# A nanobody against a Haliscomenobacter DUF2493 protein

The binder covers a surface of the Haliscomenobacter DUF2493 domain-containing protein that is built mostly from loops, with arginines and lysines set among glycines and hydrophobic side chains.

Target sequence: MKLLITGSRRATAQDYAGLVAAIQKYAPQASEILHGGAMGADQLAEQYARAQGLPVTVIRPDYTQWPAKVAPLKRNHQLVALADGVIALYKGKRKGGTAYTARLAQDAGKLLVELHDSGEYTPGEQLSMPI

Starting nanobody: QVQLVESGGGSVQAGGSLRLSCAASGYTDNDYAMAWFRQAPGKGDERVAVIFTRNGNTNYADSVKGRFTISQDNAKNTVYLQMNSLKPEDTALYYCASSDLDDNDNYYDNWGQGTQVTVSS

Co-folded model of the target and the binder:
């Protein structure tokens, strides 16, 4: 199972245990970690993969192919396309590119788990609604 | 509501210097990322430099390392791009973008309109 971890650049070491618990509960067969190569949530994803000895795939925005406003969103499409499931880690409101990536996973009918900074988990559901 | 206004663009001969400014309004604290992008005719966009205003950490594109310096004045919520040793290849529309960092990698919530930099030989 290829697991995409995405989320806030404000995520810190204090969020790691919650991320690990969510992976163990919802994606225990994760065999490869995908992330966007940023700080915060992406660094926690890297940390998890190294601790578990899992391969990591990192995809950064391609500004040579796409305008700067669009390149991060195109990168998120690539990551969701490769992923079998997504864990999204929010700090603050459910918004921006993390919410966009979560919507892509939801629309594709893939596993989606959304984590919030209060330590509460919102389990992902298989989507039945069209885009 | 965050707004970004660039200034300091213009025309300069090769080897010259310019300083761009990006004034941010609407931030309540000094904890965001500000990036400079440029778009040259017939080329894709390039993220030239980024600064994280809370800790002052910076990153630069290889094409500008050693020539350009990003800096900040937190009292004015303004970020600067000092451009030295300018080359004709630096000719572009330069624009700033900001993120409150609650979002994932490289997503920017706010965008300036841009300021033109033209470097003649």

All structures and outcomes here are model predictions, untested by experiment. Numbering runs sequentially along each chain, not by an antibody scheme, and residues are the binder's unless marked as the target's. Each variant is built on and compared with the template, the best design so far.

## CDR3 along the target's basic loops

Do glycine in place of Ser99 and tyrosine in place of Asp102 impair binding?

Result: Yes, predicted binding is severely impaired. In the template, Ser99 hydrogen-bonds to target Arg9, and Asp102 forms a salt bridge with target Arg10. The variant cannot be placed reliably; losing that charge pair may contribute.

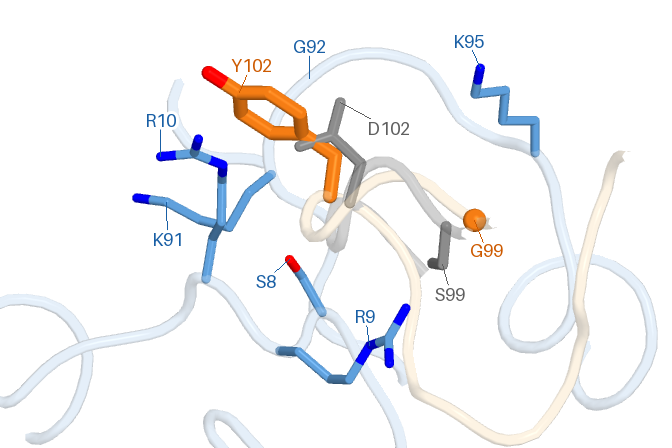
Tyrosine in place of Asp102 and glycine in place of Ser99 (old side chains gray, new orange), with target Arg9, Arg10 and Lys91 in blue. Dashes in these pictures mark polar contacts in a single prediction; the description keeps to bonds found in a majority of the models.

What do alanine in place of Asp102 and tyrosine in place of Asp103 do to affinity?

Result: They lower predicted affinity. No dependable pose emerges, but the swaps remove carboxylates that engage target Arg10, Gly97 and Thr98, a plausible cost.

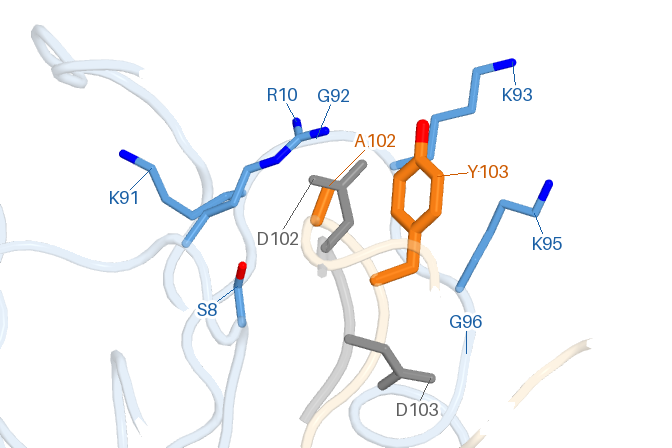
Tyrosine in place of Asp103 and alanine in place of Asp102, near target Arg10, Lys95 and Gly96.

Do glycine in place of Asn104 and arginine in place of Tyr107 affect binding?

Result: They seem to: modelled binding weakens. Position 104 trades a hydrogen bond to target Thr6 for a backbone bond to target Gly7. Arg107 loses the tyrosine's packing against target Leu73, Gly96 and Gly97, and its positive charge probably suits this basic surface poorly.

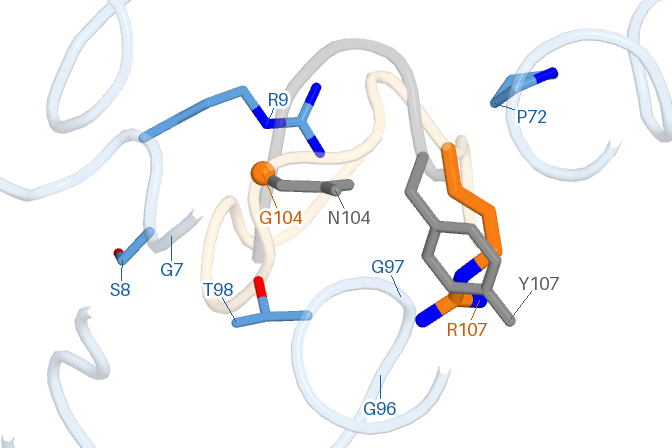
Glycine in place of Asn104 and arginine in place of Tyr107, near target Gly7, Arg9 and Gly97.

Do glycine in place of Asp100 and aspartate in place of Asn104 make a weaker binder?

Result: Yes, a weaker one is predicted. Gly100 gives up a salt bridge to target Lys95. Asp104 exchanges the bond to target Thr6 for a salt bridge with target Arg75, but repulsion from nearby target Asp42 may offset it.

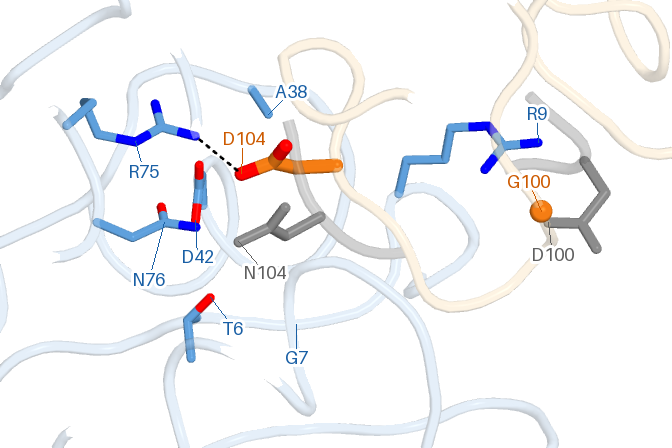
Aspartate in place of Asn104 and glycine in place of Asp100, near target Arg9, Asp42 and Arg75.

## CDR3 and its neighbouring loops

Do aspartate in place of Phe52, arginine in place of Ser99 and glycine in place of Asn106 impair binding?

Result: Yes, computed binding is impaired. In the template, Phe52 of CDR2 rests against target Met39, and Asn106 against target Pro61. The new pose is uncertain, so lost packing and repulsion between Arg99 and target Arg9 are only possibilities.

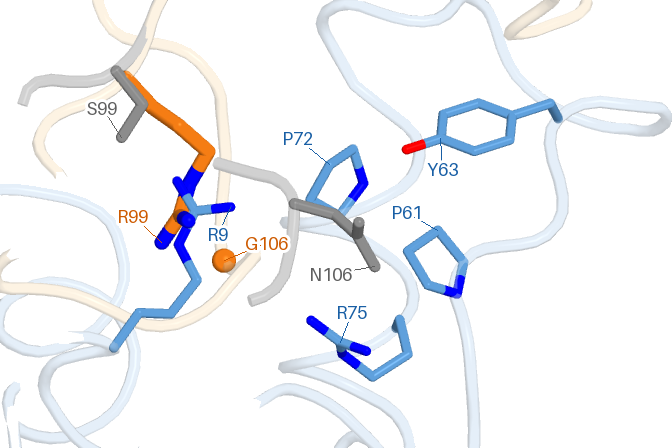
Glycine in place of Asn106 and arginine in place of Ser99, laid onto the template's pose near target Arg9 and Pro61.

What do valine in place of Leu101 and phenylalanine in place of Asp103 do to affinity?

Result: They lower expected affinity, with no convincing pose. Leu101 lies along target Arg9 and Arg10, backbone bonded to backbone. Branched valine may fit less well, and phenylalanine cannot reproduce the side-chain hydrogen bonds of Asp103.

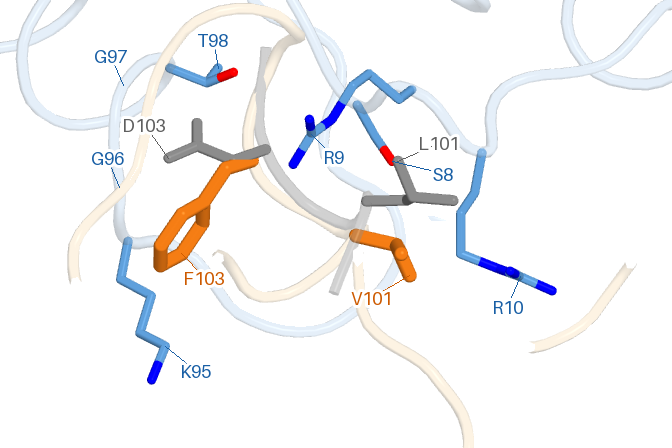
Phenylalanine in place of Asp103 and valine in place of Leu101, near target Arg9, Arg10 and Thr98.

Do valine in place of Asp31, threonine in place of Asp100 and serine in place of Tyr107 affect binding?

Result: They seem to: predicted binding weakens sharply. The pose is unresolved, but the swaps remove charged partners for target Arg10 and Lys95, plus the ring against target Leu73. These losses may add up.

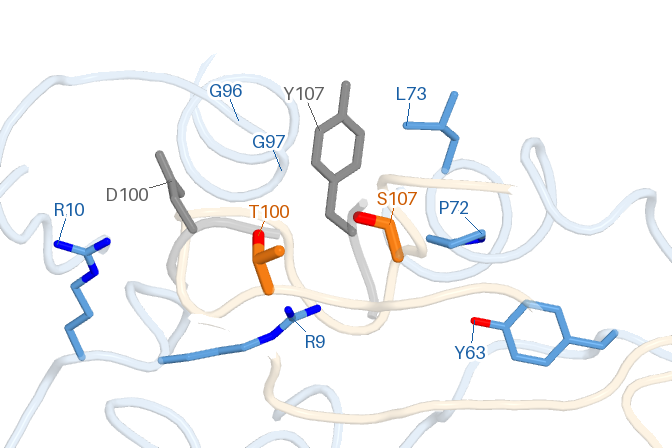
Serine in place of Tyr107 and threonine in place of Asp100, near target Arg10, Leu73 and Gly96.

## Around target Arg75 and Thr98

Do glycine in place of Asp105 and aspartate in place of Asn106 make a weaker binder?

Result: Not weaker; it is predicted to be stronger, and becomes the template. Gly105 stops touching target Ala38 but keeps its backbone bond to target Arg75. Asp106 still meets target Pro61, adding contact with target Pro72 and a salt bridge to target Arg75. The negative charge seems better placed one position along, though neither swap is tested alone.

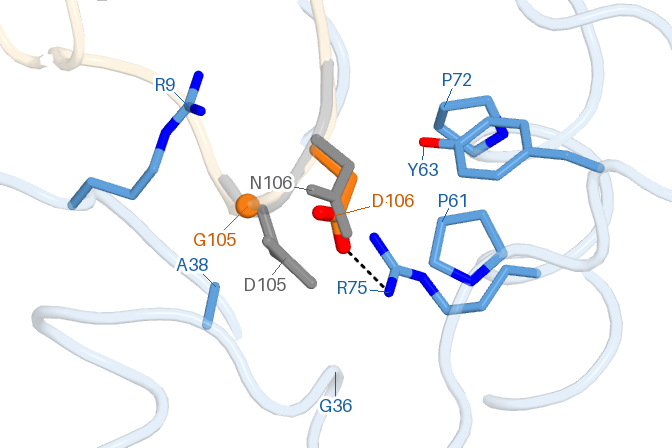
Aspartate in place of Asn106 and glycine in place of Asp105, near target Pro61, Pro72 and Arg75.

Do phenylalanine in place of Ser99 and aspartate in place of Asn104 impair binding?

Result: Yes, modelled binding suffers greatly, and no pose is trustworthy. Phenylalanine cannot make serine's hydrogen bond to target Arg9. Asn104 nestles against target Gly7, Gly97 and Thr98, where a charge may be costly.

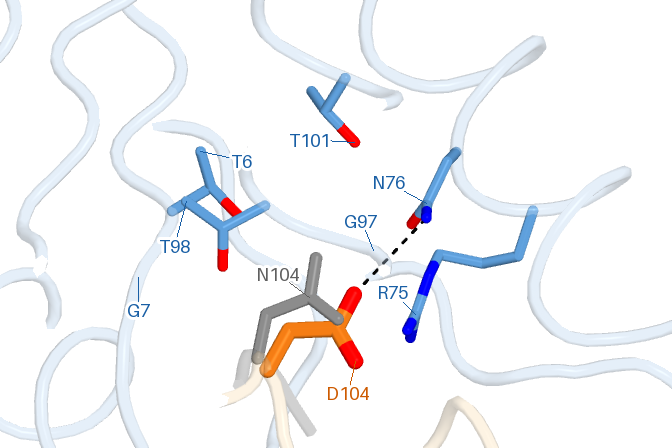
Aspartate in place of Asn104, near target Thr6, Arg75 and Thr98.

What do phenylalanine in place of Asp103, tyrosine in place of Asn104 and leucine in place of Tyr107 do to affinity?

Result: They lower predicted affinity steeply. Phe103 touches target Lys95, Tyr104 reaches target Tyr90, and Leu107 meets target Pro72 and Leu73. This packing apparently cannot repay the lost hydrogen bonds to target Thr6, Gly97 and Thr98.

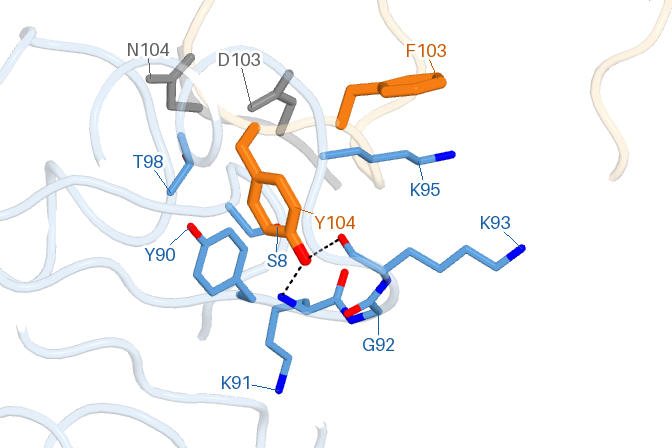
Tyrosine in place of Asn104 and phenylalanine in place of Asp103, near target Tyr90, Lys95 and Thr98.

Do tyrosine in place of Phe52 and methionine in place of Asn104 affect binding?

Result: They seem to: computed binding improves, and both swaps join the template. Tyr52 preserves the contact with target Met39. Met104 loses the bond to target Thr6 but lies against target Asn76, Gly97 and Thr98. A flexible, uncharged chain may suit this space, although either swap could be responsible.

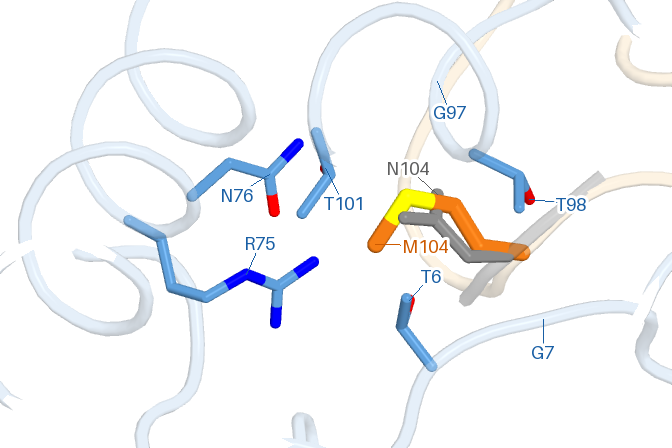
Methionine in place of Asn104, near target Asn76, Gly97 and Thr98.

## CDR1 and CDR3 around the target's arginines

Do glycine in place of Asp31 and tyrosine in place of Asp100 make a weaker binder?

Result: Yes, weaker by prediction. Position 31 in CDR1 loses its salt bridge and backbone bond to target Arg10, while Tyr100 keeps the backbone bond to target Arg9. Removing acids probably lessens attraction to this positive patch.

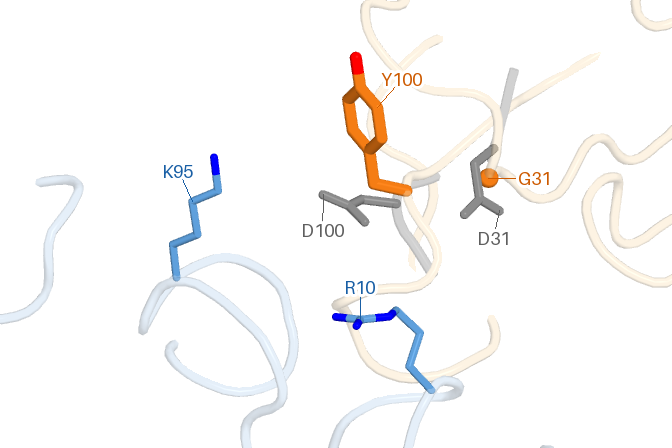
Tyrosine in place of Asp100 and glycine in place of Asp31, near target Arg10 and Lys95.

Do glycine in place of Leu101 and threonine in place of Asp106 impair binding?

Result: Yes, expected binding is badly impaired. The variant has no reliable placement, but it lacks both the side chain covering target Arg9 and Arg10 and the charge paired with target Arg75. Either could matter.

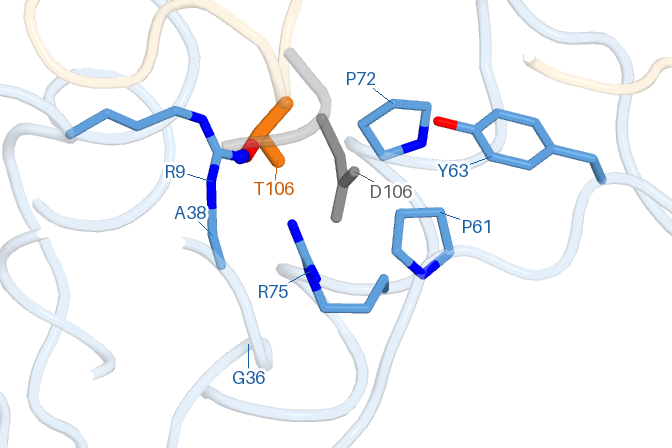
Threonine in place of Asp106, near target Pro61, Pro72 and Arg75.

What do threonine in place of Leu101 and glutamine in place of Gly105 do to affinity?

Result: They lower modelled affinity. Thr101 rests against target Lys95 instead of target Arg9 and Arg10, while Gln105 adds hydrogen bonds to target Gly7 and Met39. The binder shifts, and framework Asp45 loses its backbone bond to target Tyr63, suggesting that the new contacts cost the wider fit.

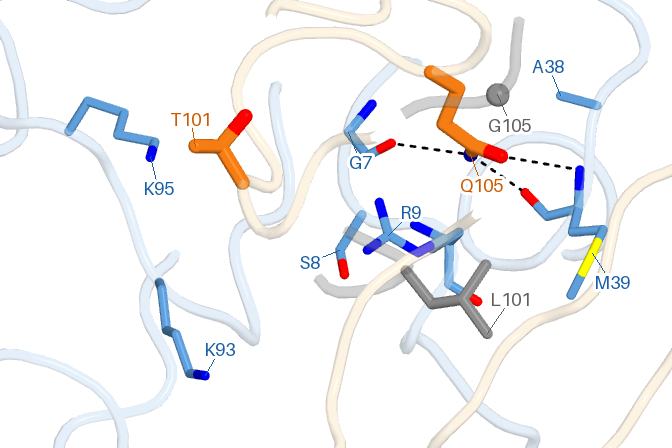
Glutamine in place of Gly105 and threonine in place of Leu101, near target Gly7, Met39 and Lys95.

Do aspartate in place of Asn30, glycine in place of Ser99 and methionine in place of Leu101 affect binding?

Result: They seem to: predicted binding improves, and all three are kept. Met101 retains leucine's packing and backbone bonds. Gly99 loses serine's hydrogen bond and only grazes target Arg9, while position 30 makes no lasting contact before or after. These contacts do not clearly explain the gain.

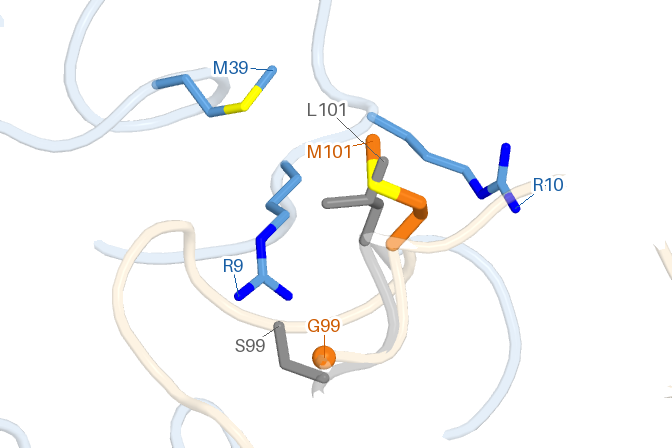
Methionine in place of Leu101 and glycine in place of Ser99, near target Arg9, Arg10 and Met39.

## The whole interface

This last variant is the best overall, predicted to bind far better than the starting nanobody. It carries Asp30, Tyr52, Gly99, Met101, Met104, Gly105 and Asp106.

Final sequence: QVQLVESGGGSVQAGGSLRLSCAASGYTDDDYAMAWFRQAPGKGDERVAVIYTRNGNTNYADSVKGRFTISQDNAKNTVYLQMNSLKPEDTALYYCASGDMDDMGDYYDNWGQGTQVTVSS

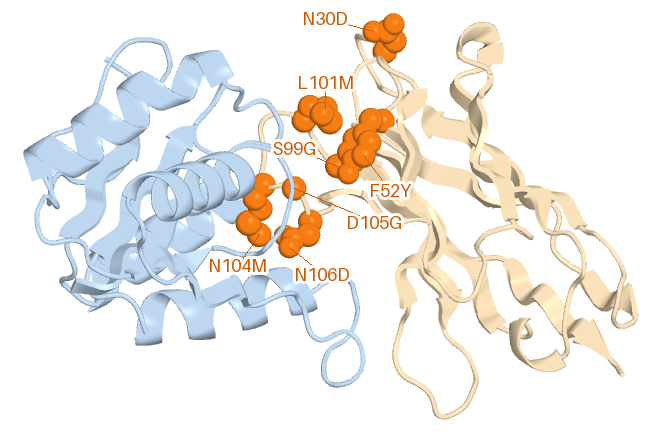
The final complex, with the target pale blue, the binder pale orange and side chains that differ from the start as orange spheres.

The predictions favor acids that meet the target's basic residues: Asp31 and Asp102 at target Arg10, Asp100 at target Lys95, and Asp106 at target Arg75. They also favor Asp103 for hydrogen bonds to target Gly97 and Thr98, a long hydrophobic side chain at 101, methionine at 104, and small residues at 99 and 105. Aromatic rings at 52 and 107 cover target Met39 and Leu73, while framework Phe37, Asp45 and Trp111, never varied, meet the target loop bearing Tyr63 and Ala68.

Because swaps always come in groups, each preference is an inference. With that caution, the predictions favor avoiding loss of those acids, rings at 103, aspartate at 104, bulk at 99, short side chains at 101 and removal of the ring at 107.